The starting design was a 78-residue minibinder that laid two helices against a DUF5615 domain-containing protein from Haloquadratum walsbyi. All structures and binding outcomes described here come from computed models of the interface, with nothing measured.

Target sequence: MRILCDQMVEERYVSVLSNETQHIVSRVRTELSPDADDDTIADYATRNGWVVLTSDDDFFRDEITHGLLYYDQVRKPTPRELCEVINKIDRVYDDHAVILESIPGEWI

Starting design: SLEEILEIIRAGKKIANKILKYLKGEIIKTRNKIRAGENIKENKKRLKEILEIGFIIKQIGLELLEMEEEVEELIKQQ

Here is the predicted structure of the unmutated complex.
């Protein structure tokens, strides 16, 4: 899975995904800019096959043409839970652009 | 044959994926209506129902995934 972490995603999650999974992981701040808006992020993700990882409720747009993974800022998953859930989602979904999933959700 | 069983499991996964794609569209439409203030109580109930269906489909997907792993391992042991 190609995972694009937005600006709100904590380093512990980016690190564990990068180091302990086979997913291709990047950051909005690296691919675009530290201050890229949600429209720019969404268009980039759609064109380049990225699944966006966020903790931001405002990323729920009127249309979502890319994969989207989101977790709760208050009841955050552990880094291990994040990897386990994303690995299961990756295996279940054959088209990553279809993904619209909460983490951990009912995956664990 | 184990290969025929594997084909059936993978066909089941494709069906589950088509349903998940349909449900994504329904979730987005329903959330858009709620954000627009349209029939908020009814659309929140509809969203809950869509998410409950999604839960069932995801459980089926996880079961198919587990069965796929088991059959793949048995094929490797042939």
């Amino acid at each position: 899975m190609r995972i694009l972490c937005d600006q709100m995603v904590e380093e512990r999650y980016v690190s564990v995904l990068s180091n302990e999974t086979q997913h291709i992981v990047s950051r909005v701040r690296t691919e675009l800019s530290p201050d890229a808006d949600d429209d720019t992020i969404a268009d980039y993700a759609t064109r380049n096959g990225w699944v966006v990882l966020t903790s931001d409720d405002d990323f729920f747009r009127d249309e979502i043409t890319h994969g989207l993974l989101y977790y709760d800022q208050v009841r955050k998953p552990t880094p291990r839970e994040l990897c386990e859930v994303i690995n299961k989602i990756d295996r279940v979904y054959d088209d990553h652009a279809v993904i619209l999933e909460s983490i951990p959700g009912e995956w664990i | 044959s184990l290969e025929e069983i594997l084909e059936i499991i993978r066909a089941g996964k494709k069906i589950a994926n088509k349903i998940l794609k349909y449900l994504k569209g329904e979730i987005i439409k329903t959330r858009n209506k709620i954000r627009a203030g349209e029939n908020i109580k009814e659309n929140k109930k509809r969203l809950k129902e869509i998410l409950e269906i999604g839960f069932i489909i995801k459980q089926i997907g996880l079961e198919l995934l587990e069965m796929e792993e088991e059959v793949e391992e048995l094929i490797k042991q042939q």

The binder's first helix ran along a largely looped surface. Its Asn17, Lys24, Asn32 and Arg35 hydrogen-bonded to the target's backbone, while the residues between them rested against target Phe60, Ile64, Tyr93, Val98 and Leu100. On the second helix, Leu62 lay against target Lys88, Val92 and Trp107, and Lys58 and Glu69 formed salt bridges with target Glu101 and Arg91, respectively. Each new design was built from, and compared with, the best design so far.

## Design 1: positions 24 and 58

With K24T and K58Y, predicted affinity fell sharply. Binder Lys24 had reached the backbone of target Ile64, His66 and Ala97, whereas the short threonine bonded only to that of Val98. Tyrosine at 58 still touched target Trp107 but gave up the Glu101 salt bridge. Either loss could explain the fall, and both lysines stayed.

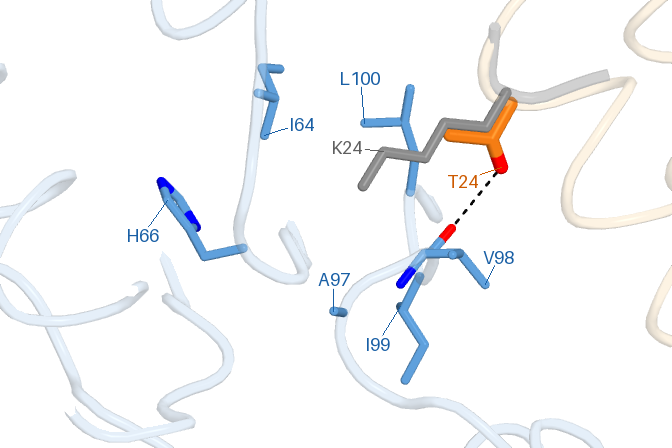
K24T is shown with the old side chain in gray, the new one in orange, and target residues including Ile64, His66, Ala97 and Val98 in blue. Throughout, dashed lines are the polar contacts of just the one model drawn; some don't hold up in repeat predictions, and the text doesn't count them.

## Design 2: positions 13 and 14

K13R and K14A together were predicted to improve binding. Neither lysine had held a steady contact, but the binder's new Arg13 hydrogen-bonded to the backbone of target Arg91 and formed a salt bridge with Asp94. Arginine's broad guanidinium group can serve several partners, a plausible source of the gain, although it was never tested apart from Ala14, which stayed off the interface. Both substitutions were carried forward.

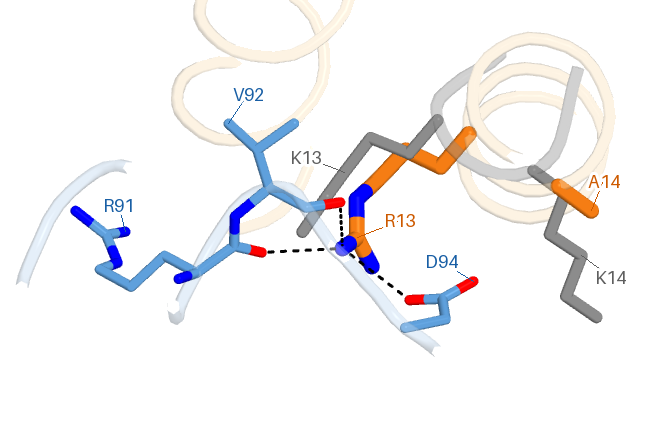
K13R and K14A are shown with target Arg91, Val92 and Asp94.

## Design 3: positions 42, 51 and 65

The calculation favored the combination of E42K, L51H and L65K. Binder positions 42 and 51 had no lasting contact before or after, and lysine at 65 kept the leucine's packing against target Arg91 while losing Val92. These contacts do not explain the gain. All three substitutions became part of the best design so far.

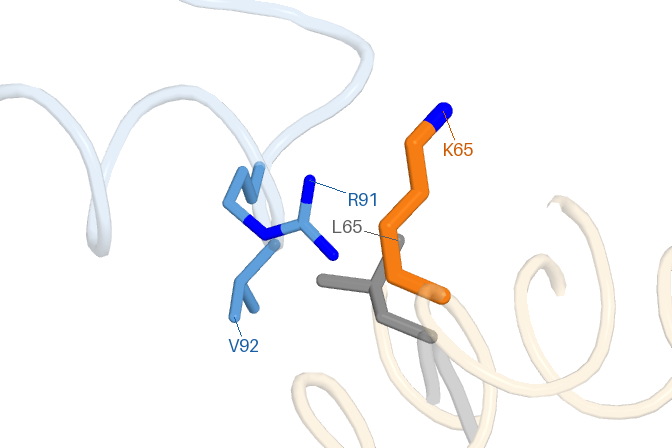
L65K is shown beside target Arg91 and Val92.

## Design 4: positions 58 and 69

Pairing K58N with E69W was predicted to be very harmful. The binder could no longer be placed reliably on the target, leaving its new contacts unknown. Both substitutions put a neutral side chain where a charged one had been, so losing the salt bridges to target Glu101 and Arg91 is a likely cause.

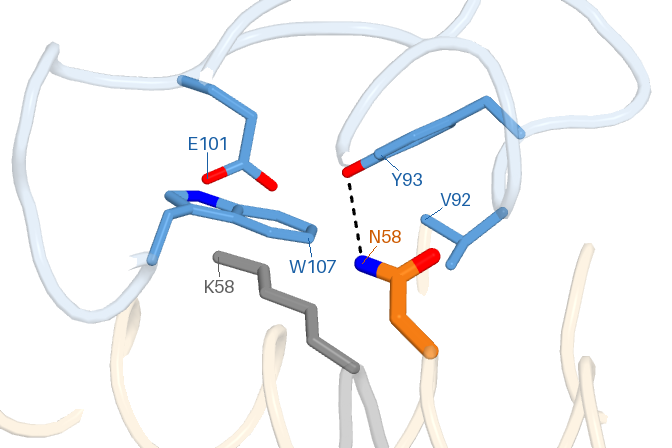
K58N is shown with target Val92, Tyr93, Glu101 and Trp107.

## Design 5: positions 31 and 62

The design carrying R31F and L62K underperformed badly in silico. Phenylalanine at 31 lay against target Phe60, as arginine had. Lysine at 62 kept only Val92 of the leucine's three target partners, losing Lys88 and Trp107. A charged group probably suits this largely nonpolar patch poorly, though R31F may also have contributed.

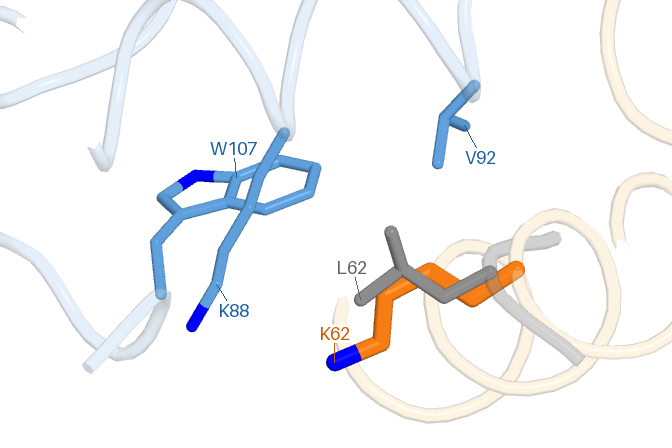
L62K is shown with target Lys88, Val92 and Trp107.

## Design 6: positions 35, 65 and 66

R35E, K65R and E66K were strongly disfavored by the calculation. Binder Arg35 had bonded to the backbone of target Phe60 and paired with Asp62. Glutamate did neither, and its charge would be expected to repel that aspartate. Positions 65 and 66 met target Arg91 much as before, making the charge reversal at 35 the likeliest explanation.

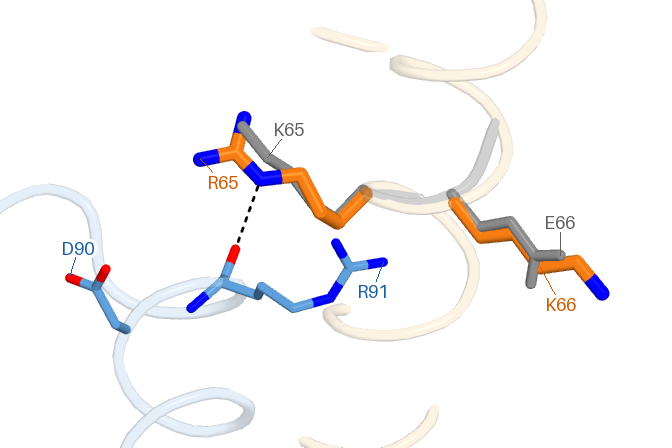
K65R and E66K are shown near target Asp90 and Arg91.

## Design 7: positions 31 and 62

Predicted affinity fell with R31Y and L62M. Tyrosine preserved the contact with target Phe60, and methionine preserved those with Lys88, Val92 and Trp107, so the contacts leave the decline unexplained. It was smaller than in Design 5, consistent with a preference for a nonpolar residue at 62, although position 31 also differed.

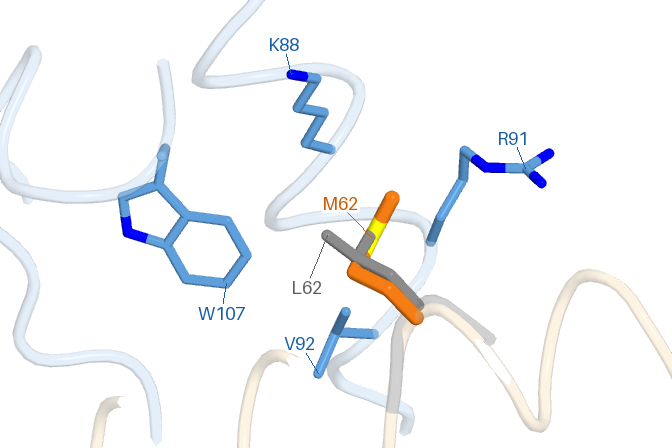
L62M is shown among target Lys88, Arg91, Val92 and Trp107.

## Design 8: positions 17 and 28

N17W and I28L were predicted to impair binding severely. Tryptophan rested on target Asp94 and Asp95 without replacing the asparagine's hydrogen bonds to the Val92 and Asp94 backbone. Leucine at 28 added a contact with target Leu100, but binder Asn32 lost its bond to Asp62 and binder Lys58 its packing against Glu101. The extra packing apparently could not make up for the missing hydrogen bonds.

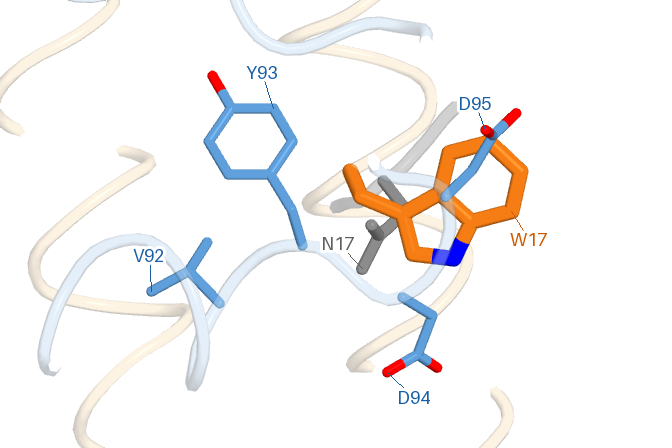
N17W is shown beside target Val92, Tyr93, Asp94 and Asp95.

## Design 9: positions 17 and 32

Introducing N17K and N32E made predicted affinity fall steeply. No dependable binding arrangement emerged. Both asparagines had hydrogen-bonded to the target's backbone, a role suited to a compact, neutral amide. Lysine may have been too long for that geometry, and glutamate may have been repelled by target Asp62.

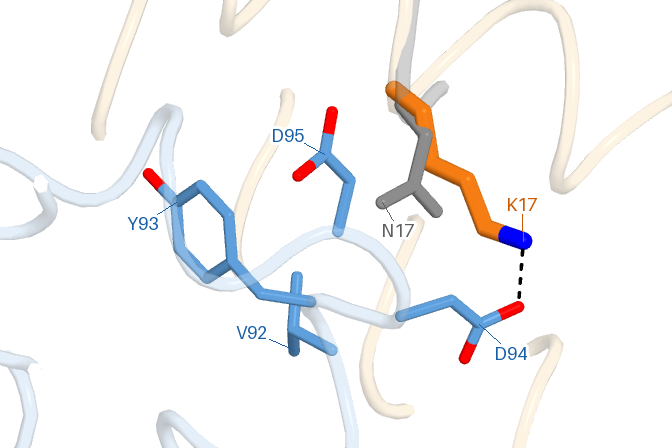
N17K is shown with the target stretch from Val92 to Asp95.

## Design 10: positions 20, 31 and 66

Together, L20I, R31V and E66Q underperformed by a wide margin in silico. Positions 20 and 31 still touched target Tyr93 and Phe60, and glutamine gained a hydrogen bond to Arg91. However, the binder's unchanged Lys24 lost its backbone bonds to target Ile64 and His66. The two beta-branched replacements may have shifted how the first helix sat.

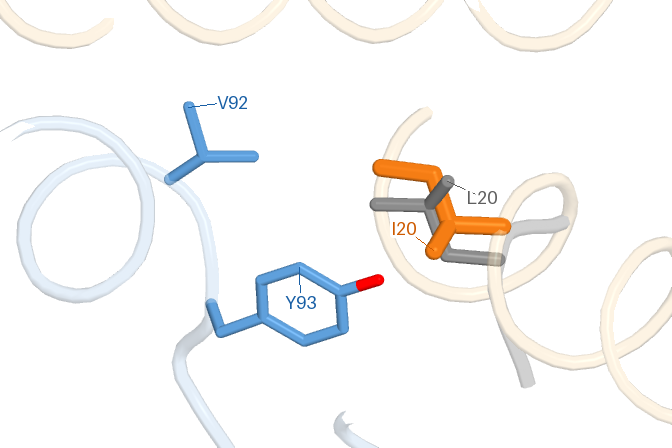
L20I is shown next to target Val92 and Tyr93.

## Design 11: positions 20 and 61

The calculation heavily disfavored L20T with G61E. It gave no trustworthy placement for the binder, so any explanation rests on the earlier contacts. Threonine offers less nonpolar surface than leucine to target Tyr93, and glutamate adds bulk and charge where glycine had only grazed target Val92.

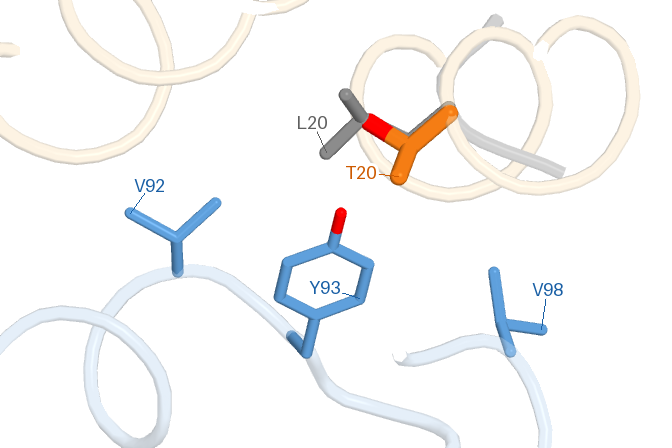
L20T is laid onto the earlier design's pose, with target Val92, Tyr93 and Val98.

## Design 12: positions 59, 61 and 66

Q59N, G61K and E66V were predicted to be very harmful as a set. Positions 59 and 66 had been marginal contacts. Lysine at 61 gained a backbone bond to target Val92 and a salt bridge with Asp94, but binder Arg13 and Asn17 both lost their bonds to Val92, and Arg13 also lost Arg91. The lysine probably competed for a site that was already occupied.

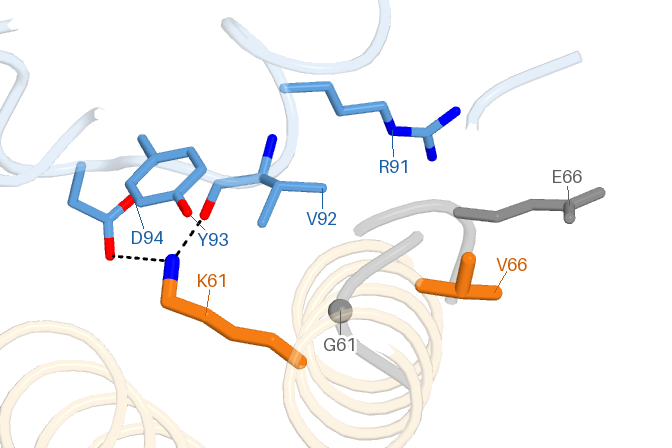
G61K and E66V are shown with target Arg91, Val92, Tyr93 and Asp94.

## Design 13: positions 21, 27 and 66

A design combining K21Y, I27L and E66K underperformed in silico. Tyrosine kept the contact with target Val98, and position 66 remained peripheral. Binder Ile27 had nestled against target Phe60 and Leu100, whereas leucine only brushed Leu100. Binder Lys24, Asn32 and Arg35 each lost a backbone bond, suggesting that this part of the helix had loosened.

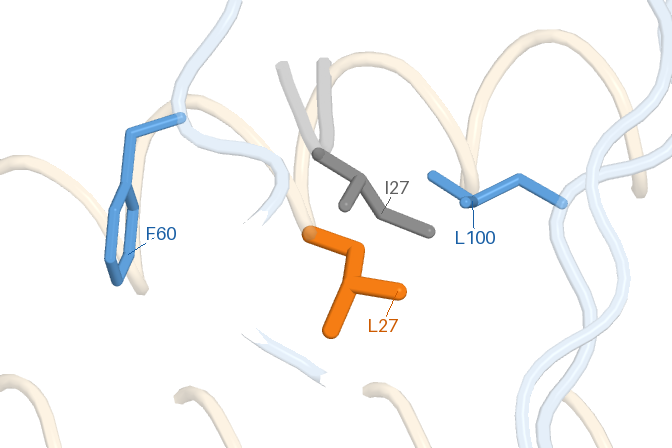
I27L is shown with target Phe60 and Leu100.

## Design 14: positions 58, 62 and 69

Predicted affinity dropped sharply under K58E, L62Y and E69Y. The modelled complex was too uncertain to read for contacts. In the earlier arrangement, glutamate at 58 would face the like-charged target Glu101, tyrosine at 62 might crowd the leucine's site, and tyrosine at 69 could not form a salt bridge with target Arg91.

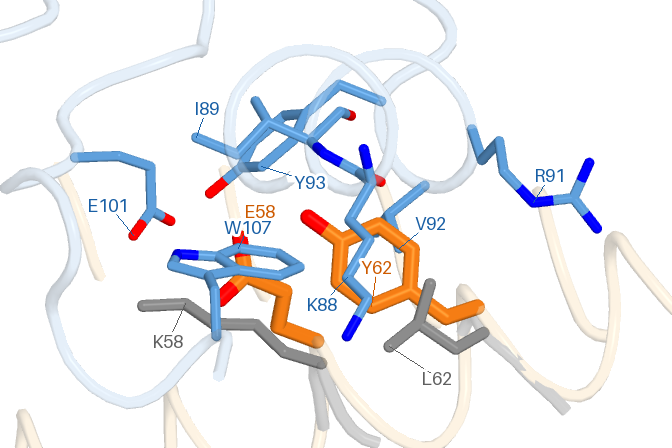
K58E and L62Y are laid onto the earlier design's pose, with target residues including Lys88, Val92, Glu101 and Trp107.

## Design 15: positions 55 and 66

F55I and E66I were predicted to be harmless, leaving the outcome about the same. Isoleucine at 55 still met target Glu106, and position 66 still skimmed Arg91. Binder Leu62 lost its contact with target Trp107 at no evident net cost. Neither the aromatic ring nor the acid seemed essential, but the substitutions were not carried forward.

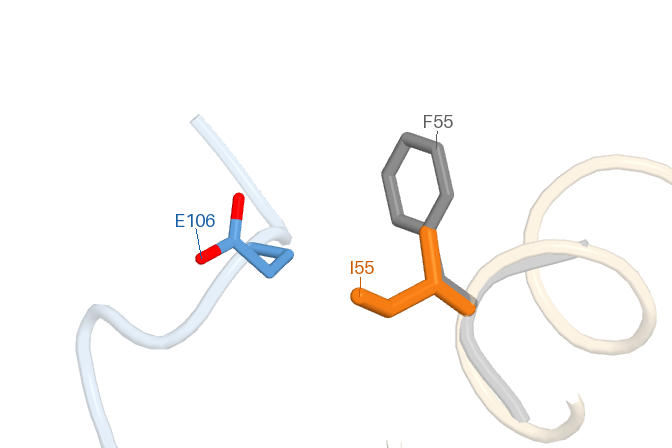
F55I is shown beside target Glu106.

## Design 16: positions 17 and 24

N17W combined with K24P was strongly disfavored by the calculation. Both new residues packed against the target, but all the backbone hydrogen bonds made by binder Asn17 and Lys24 disappeared, as did those from Arg13. Proline, which lacks a backbone amide hydrogen, may also have distorted the helix.

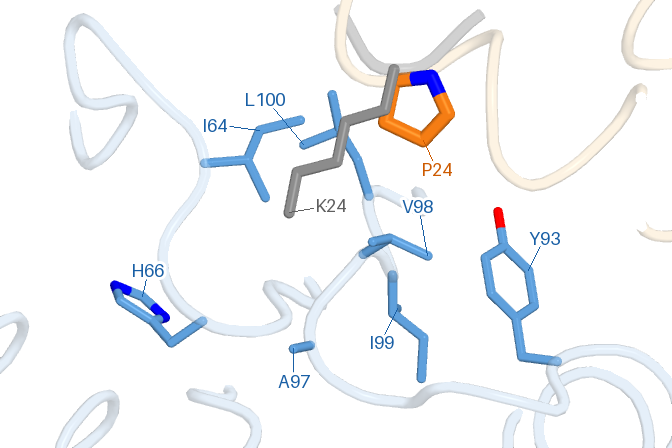
K24P is shown with target residues including Ile64, His66, Ala97 and Leu100.

## The resulting binder

Design 3 was the best overall, carrying K13R, K14A, E42K, L51H and L65K. It far outperformed the starting design in silico, with a confidently modelled interface in which binder Arg13 also bonded to the backbone of target Val92.

Final design: SLEEILEIIRAGRAIANKILKYLKGEIIKTRNKIRAGENIKKNKKRLKEIHEIGFIIKQIGLELKEMEEEVEELIKQQ

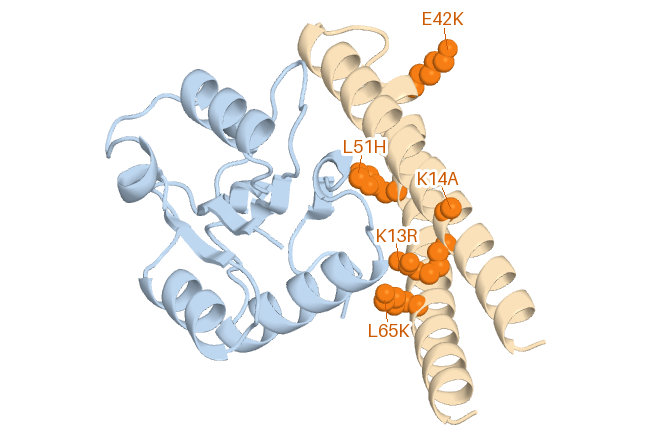
The whole final complex is shown with the target in pale blue, the binder in pale orange, and side chains that differ from the start as orange spheres.

## What the target wants

The predictions favor a first helix whose side chains hydrogen-bond to the target's exposed backbone. That means Arg13 and Asn17 along the target's Arg91 to Asp94 stretch, a long Lys24 reaching target Ile64, His66 and Ala97, and Asn32 and Arg35 near target Asp62. Between them, binder Leu20 and Ile27 supply nonpolar packing. On the second helix, the predictions favor Leu62 against target Val92, flanked by Lys58 and Glu69 to complement target Glu101 and Arg91. Binder positions 55 and 66 appear more tolerant.

The calculations argue against trading backbone hydrogen bonds for bulk, placing acids opposite target Asp62 or Glu101, putting proline in the first helix, or replacing binder Gly61 with a large charged residue. Every design that replaced binder Arg31 also underperformed, despite keeping its contact with target Phe60. Because the substitutions always came in groups, each preference for a single position remains an inference.